The site on this ArsR family transcriptional regulator from Actinomycetes poses a mixed chemical problem. Small nonpolar side chains lie among acidic ones on helices and loops, beside strands bearing arginines and a tryptophan. A binder must cover the greasy patches while compensating polar groups for the water they lose.

The target sequence is: MDEVIHAPVRFSIVAALAGVDYADFATIRDAVEVTDSTLSKQASVLEKAGYVKVSKGYVGKRPRTWLSLTRDGRRAYASHLAALRAIAGG

The starting design, an 89-residue helical minibinder, is: MSLKEKIIKVLIDLVEKYRGDPEKFDEALDKARKEILKSVPPSERLLVVYLFEIAEEAFIKEKLSPEKIRKLLEKKAEQFEKNIKEMLQ

Predicted starting complex, target first:
């Protein structure tokens, strides 16, 4: 069981990112239904683990932060899901 | 009409209505996003916000035409559904 991904909020973030190529910070925040502060902290943990990439840029004049799963993050998520399915008998 | 088709119709209506006015587009987009999120189940939230993000970036950043935005939204929605289905397998 991957302890970084196992935490409920981090699991939700990784699951959301697994469905997309990338998404901006606000998209993930609203999809997972957490505060800016919580997402920032949890995304930092995932980035340090090598599972999430953080990119910065602009849309128009507005700064934007994008999140995406790294290759390691996608593999770790897939392994975590397989472990959870084995526990549930499936 | 499926949820993805309804979302895409809303987004394209906004793109066409606010051609040449990115500030009013941004305001209308934010309002529509908030209203739709009130009425969809939690399981559908990601699809909604993802398509809204793609539309904003396509209109404001890439400055794509309405027809190109429609095709992009359809492509991204189909890929999203495929990705989700594969994860649930």
């Amino acid at each position: 069981m991957d302890e970084v991904i196992h935490a409920p909020v981090r699991f939700s973030i990784v699951a959301a990112l697994a469905g997309v190529d990338y998404a901006d910070f606000a998209t993930i925040r609203d999809a997972v239904e957490v505060t800016d502060s919580t997402l920032s902290k949890q995304a930092s943990v995932l980035e340090k683990a090598g599972y999430v990439k953080v990119s910065k840029g602009y849309v128009g004049k507005r700064p934007r932060t994008w999140l995406s799963l790294t290759r390691d993050g996608r593999r770790a998520y897939a392994s975590h899901l397989a472990a959870l399915r084995a526990i549930a008998g499936g | 009409m499926s949820l993805k088709e309804k979302i895409i119709k809303v987004l394209i209506d906004l793109v066409e209505k606010y051609r040449g006015d990115p500030e009013k587009f941004d305001e209308a987009l934010d309002k529509a996003r908030k209203e739709i999120l009130k009425s969809v189940p939690p399981s559908e939230r990601l699809l909604v916000v993802y398509l809204f993000e793609i539309a904003e970036e396509a209109f404001i950043k890439e400055k794509l035409s309405p027809e190109k935005i429609r095709k992009l939204l359809e492509k991204k929605a189909e890929q999203f559904e495929k990705n989700i289905k594969e994860m649930l397998q």

Every structure and verdict on binding here comes from computation, not experiment. Each design is compared with its parent, the best design so far.

## Design 1: positions 56 and 61

Changing glutamate 56 to aspartate and lysine 61 to glutamine gives a much poorer predicted binder. In the parent, both helix 3 residues rest on target Val59, and Glu56 forms a salt bridge with target Arg64. The shorter aspartate may not reach that partner, but the model finds no reliable placement for this binder, so neither change can be singled out.

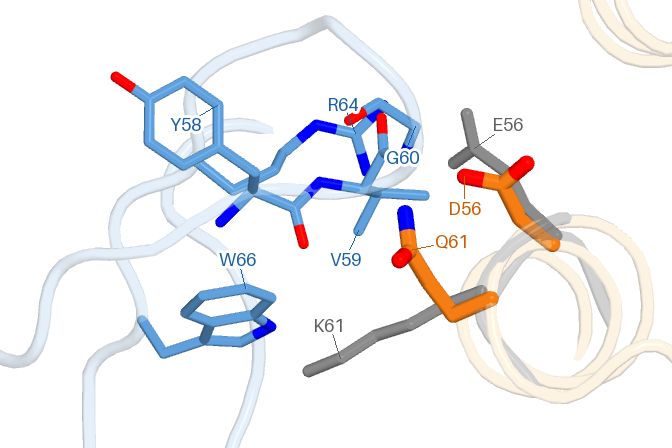
Glutamate 56 to aspartate and lysine 61 to glutamine, laid onto the parent's pose, with old side chains gray, new ones orange, and target residues, including Val59 and Arg64, blue. These views use one predicted model apiece and draw its polar contacts as dashes; only those that persist from model to model count as bonds in the text.

## Design 2: position 49

Valine 49 to alanine is predicted to strengthen binding greatly. Both side chains sit on helix 3 against target Thr27, and binder Lys61 loses its contact with target Val59, so the contacts alone do not explain the gain. Perhaps the smaller alanine lets the helix settle more comfortably against the target. This design becomes the parent.

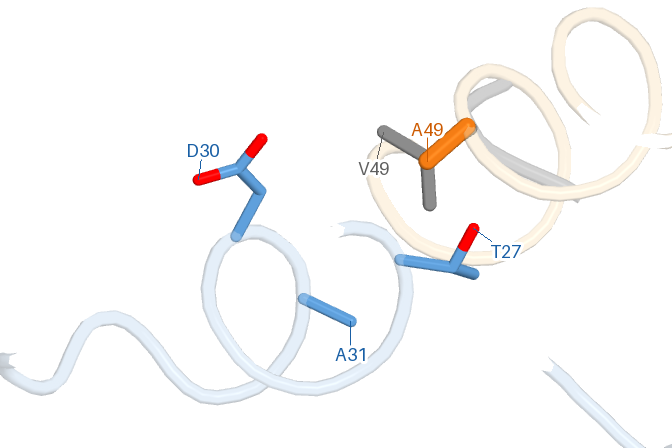
Valine 49 to alanine, beside target Thr27, Asp30 and Ala31.

## Design 3: positions 26 and 80

Aspartate 26 to phenylalanine with phenylalanine 80 to histidine is computed to be favorable. On helix 2, the parent's aspartate only grazes target Arg62, whereas phenylalanine lies against it and binder Glu23 gains a salt bridge to it. On helix 4, histidine trades packing against target Val20 for contact with target Gly19, including a backbone hydrogen bond. Aromatic rings pair well with arginine, but either change could be responsible. Both are carried forward.

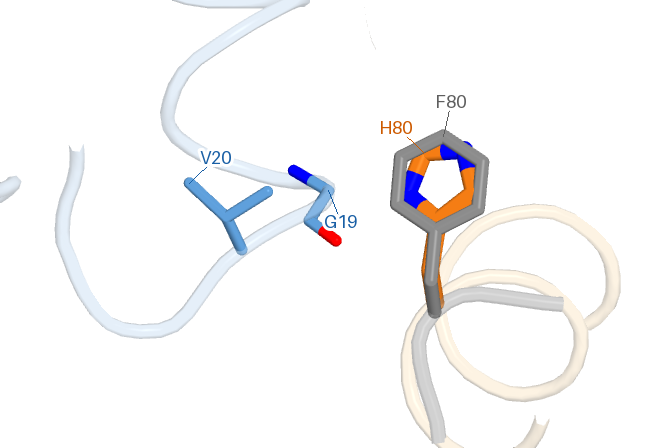
Phenylalanine 80 to histidine, beside target Gly19 and Val20.

## Design 4: positions 50 and 60

For tyrosine 50 to glutamine with isoleucine 60 to valine, the predicted effect is strongly negative. These helix 3 positions still touch target Val20 and Val59, respectively. Elsewhere, binder Glu57 loses a hydrogen bond to target Tyr22, and binder Lys76 its salt bridge with target Asp21, suggesting a disturbed fit along that target loop.

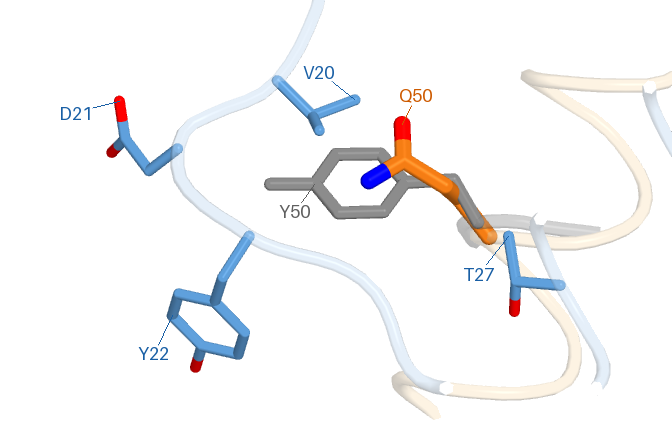
Tyrosine 50 to glutamine, with target Val20, Asp21, Tyr22 and Thr27.

## Design 5: position 60

Isoleucine 60 to valine alone leaves predicted binding about the same, so the parent stays. Either side chain covers target Val59. This points to glutamine 50 as the main liability in design 4, perhaps because it cannot match a ring's broad packing surface.

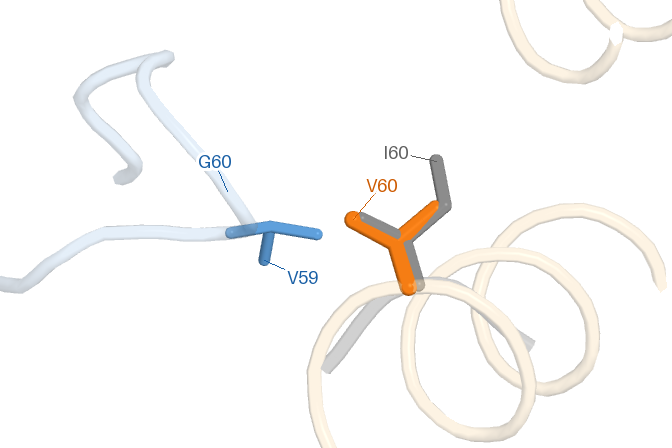
Isoleucine 60 to valine, beside target Val59 and Gly60.

## Design 6: positions 26, 45, 53 and 57

Phenylalanine 26 to isoleucine, arginine 45 to leucine, glutamate 53 to asparagine and glutamate 57 to histidine are together computed to be highly unfavorable. No dependable complex emerges. In the parent, binder Arg45 pairs with target Glu33, while the two glutamates supply hydrogen bonds to target Tyr22, Thr27, Trp66 and the Asp24 backbone. Disrupting so much polar chemistry along helix 3 plausibly unseats the binder.

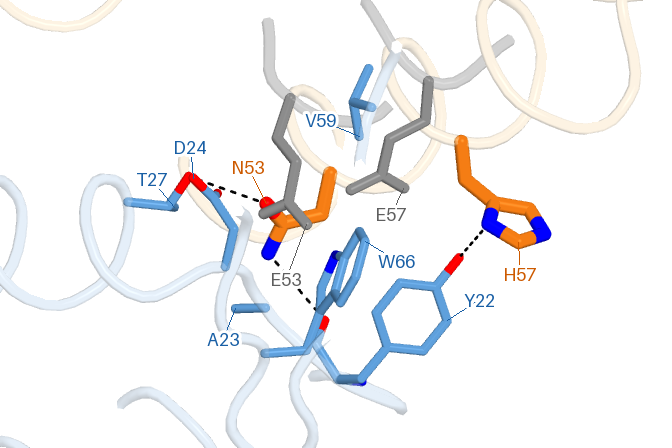
Glutamate 53 to asparagine and glutamate 57 to histidine, with target Tyr22, Asp24, Thr27 and Trp66.

## Design 7: position 61

Lysine 61 to alanine is computed to be roughly neutral and is not kept. The lysine rests on target Val59 in this parent, while alanine scarcely reaches it, so that contact appears dispensable.

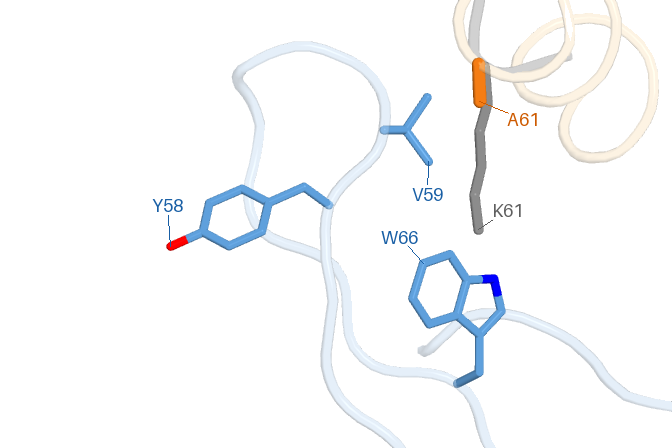
Lysine 61 to alanine, near target Tyr58, Val59 and Trp66.

## Design 8: positions 33, 46, 61 and 80

Arginine 33 to methionine, leucine 46 to valine, lysine 61 to methionine and histidine 80 to threonine are predicted to weaken binding sharply. Binder Met33 gives up a salt bridge with target Asp30 and a hydrogen bond to the target Ala26 backbone. Binder Leu46 spans target Ala16, Val20 and Ala31, but valine reaches only Ala16. Positions 61 and 80 keep their partners, making the first two changes the likelier causes.

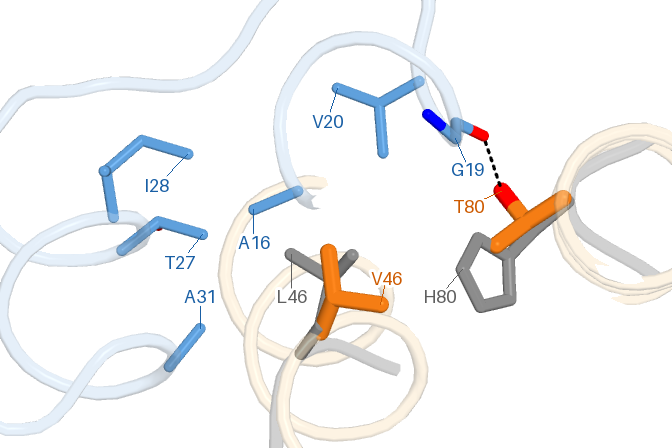
Leucine 46 to valine and histidine 80 to threonine, with target Ala16, Gly19, Val20 and Ala31.

## Design 9: positions 26 and 76

Phenylalanine 26 to proline with lysine 76 to arginine makes a far poorer predicted binder. Proline still touches target Arg62, whose salt bridge switches from binder Glu23 to binder Asp30. The new arginine fails to keep lysine's bridge to target Asp21. That loss may matter, and proline, which lacks a backbone amide hydrogen, may also distort helix 2.

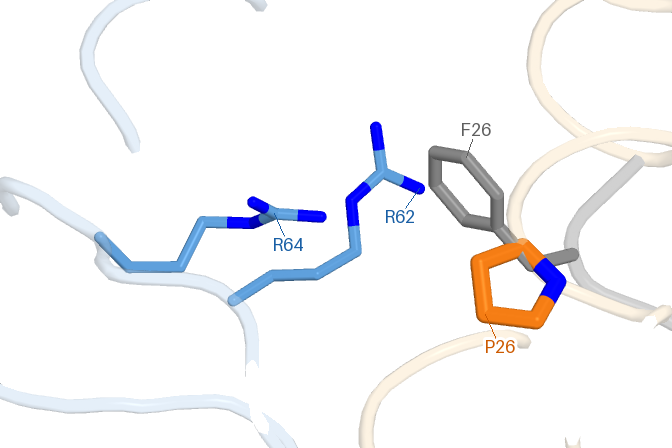
Phenylalanine 26 to proline, near target Arg62 and Arg64.

## Design 10: positions 45 and 57

The predicted effect of arginine 45 to isoleucine with glutamate 57 to lysine is negative. Isoleucine lies against target Asp30, Ala31 and Glu33 but cannot reproduce arginine's salt bridge to Glu33. Lysine removes a like-charge pairing with target Asp24 and retains the hydrogen bond to target Tyr22, yet loses the one to target Trp66. The lost polar contacts seem to outweigh the gains.

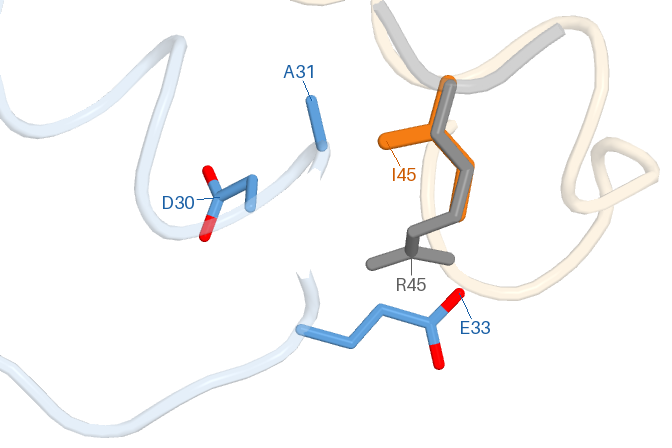
Arginine 45 to isoleucine, beside target Asp30, Ala31 and Glu33.

## Design 11: positions 23, 30, 80 and 87

Glutamate 23 to aspartate, aspartate 30 to lysine, histidine 80 to valine and methionine 87 to glutamine yield a better predicted binder. On helix 4, methionine leans on target Ala18 and Tyr77; glutamine stays against Tyr77 and hydrogen bonds to it and to the target Ala15 backbone. Binder Asp23 preserves the bridge to target Arg62, binder Lys30 has no lasting partner, and binder Val80 only brushes the target. Glutamine's amide, both donor and acceptor, is a plausible explanation, though it is not tested alone. All four changes enter the new parent.

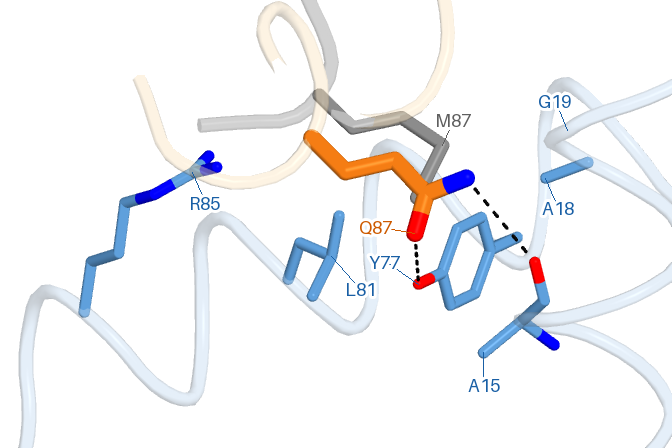
Methionine 87 to glutamine, with target Ala15, Ala18, Tyr77 and Arg85.

## Design 12: positions 7, 60, 61 and 79

Isoleucine 7 to valine, isoleucine 60 to valine, lysine 61 to asparagine and glutamine 79 to lysine leave predicted binding essentially unchanged. Binder positions 7 and 79 have little or no target contact, and position 60 still meets target Val59. Asparagine adds hydrogen bonds to the backbone of target Tyr58 and Gly60, but these may merely replace bonds to water. The parent is retained.

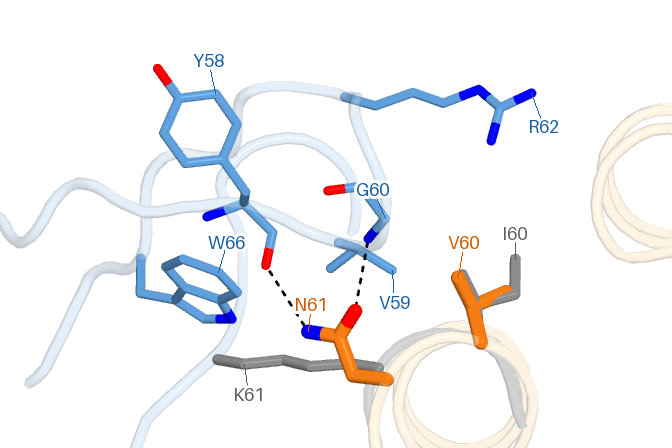
Lysine 61 to asparagine and isoleucine 60 to valine, beside target Tyr58, Val59 and Gly60.

## Design 13: position 53

Glutamate 53 to lysine is predicted to weaken binding. The glutamate sits near target Asp24, so a positive charge might look attractive. However, it also hydrogen bonds to that residue's backbone and to target Thr27 and Trp66. Lysine still packs here but makes none of those bonds, and new polar contacts elsewhere do not compensate. Accepting hydrogen bonds appears to matter more here than avoiding a like charge.

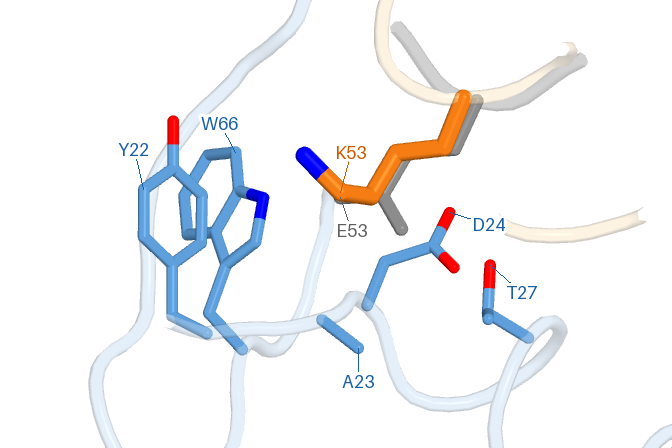
Glutamate 53 to lysine, with target Asp24, Thr27 and Trp66.

## Design 14: positions 46, 50, 56 and 76

Leucine 46 to threonine, tyrosine 50 to arginine, glutamate 56 to arginine and lysine 76 to asparagine are computed to be very unfavorable. The binder cannot be placed with confidence, so any explanation is tentative. The first two changes make the surface covering target Val20 more polar, and the third puts a positive charge where glutamate pairs with target Arg64.

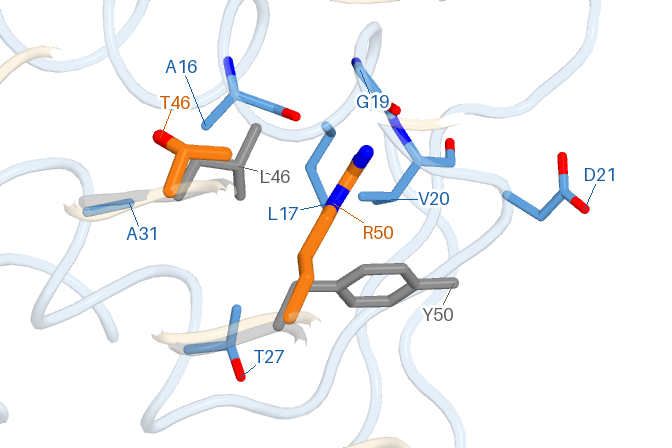
Tyrosine 50 to arginine and leucine 46 to threonine, laid onto the parent's pose near target Ala16, Val20, Thr27 and Ala31.

## Design 15: position 26

Phenylalanine 26 to tyrosine has no appreciable predicted effect and is not adopted. Both rings lie against target Arg62, and the added hydroxyl gains no target partner, suggesting that either ring serves.

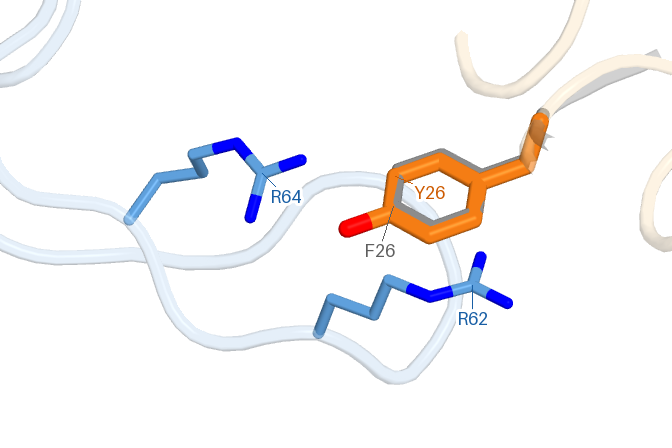
Phenylalanine 26 to tyrosine, near target Arg62 and Arg64.

## Design 16: positions 53 and 57

Glutamate 53 to serine with glutamate 57 to glutamine produces a much poorer predicted binder. Serine hardly reaches the target and loses all of Glu53's hydrogen bonds. Glutamine bonds to target Tyr22 instead of target Trp66, leaving the tryptophan without either partner. Relieving repulsion near target Asp24 again seems a poor trade for this network.

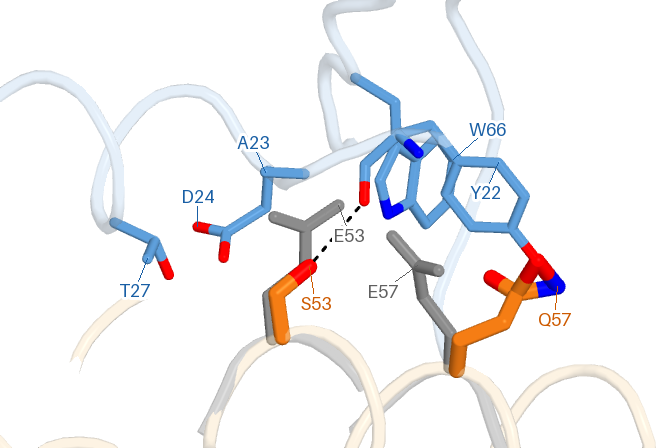
Glutamate 53 to serine and glutamate 57 to glutamine, with the parent laid onto the new pose near target Tyr22, Asp24, Thr27 and Trp66.

## Design 17: positions 26, 37, 46 and 87

For phenylalanine 26 to aspartate, leucine 37 to tyrosine, leucine 46 to tyrosine and glutamine 87 to tryptophan, the predicted effect is strongly negative. No trustworthy bound arrangement is found. In the parent, binder Leu37 meets target Asp30, binder Leu46 covers a nonpolar patch, and binder Gln87 bonds to target Ala15 and Tyr77. Bulky rings may crowd these spots, and losing the ring against target Arg62 may add to the cost.

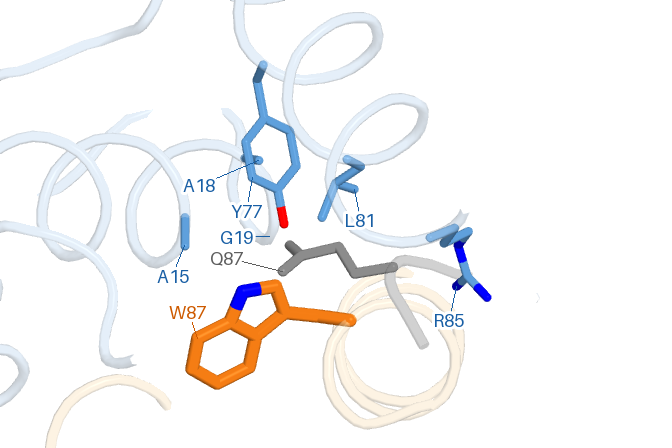
Glutamine 87 to tryptophan, with target Ala15, Tyr77, Leu81 and Arg85.

## What the target wants

Design 11 is the best overall, a far better predicted binder than the start, with a confidently modelled interface. It carries glutamate 23 to aspartate, aspartate 26 to phenylalanine, aspartate 30 to lysine, valine 49 to alanine, phenylalanine 80 to valine and methionine 87 to glutamine.

Its sequence is: MSLKEKIIKVLIDLVEKYRGDPDKFFEALKKARKEILKSVPPSERLLVAYLFEIAEEAFIKEKLSPEKIRKLLEKKAEQVEKNIKEQLQ

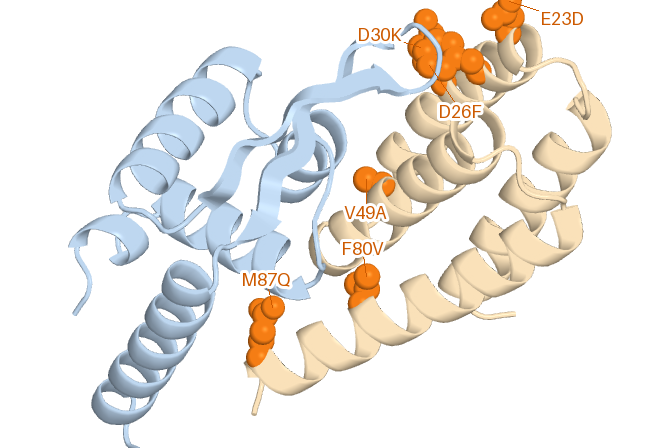
The final complex, with the target pale blue, the binder pale orange, and side chains that differ from the start as orange spheres.

The predictions favor an interface built around binder helix 3. The clearest evidence, from single changes, supports a small alanine at 49 against target Thr27 and a glutamate at 53 that bonds to target Thr27, Trp66 and the Asp24 backbone. Combined changes suggest keeping binder Leu46 and Tyr50 over target Val20, and binder Glu57 beside target Trp66. They also support binder Arg33, Arg45 and Glu56 opposite target Asp30, Glu33 and Arg64, respectively.

On the flanks, the favored designs offer target Arg62 an aromatic ring at 26 and an acid at 23, and the best places glutamine at 87 beside target Tyr77. Binder positions 60 and 61 tolerate smaller side chains. The predictions argue against giving up the glutamate hydrogen bonds just to relieve a like charge. Less directly, they disfavor removing the salt bridges, putting proline in helix 2, and making the nonpolar contacts polar or much bulkier.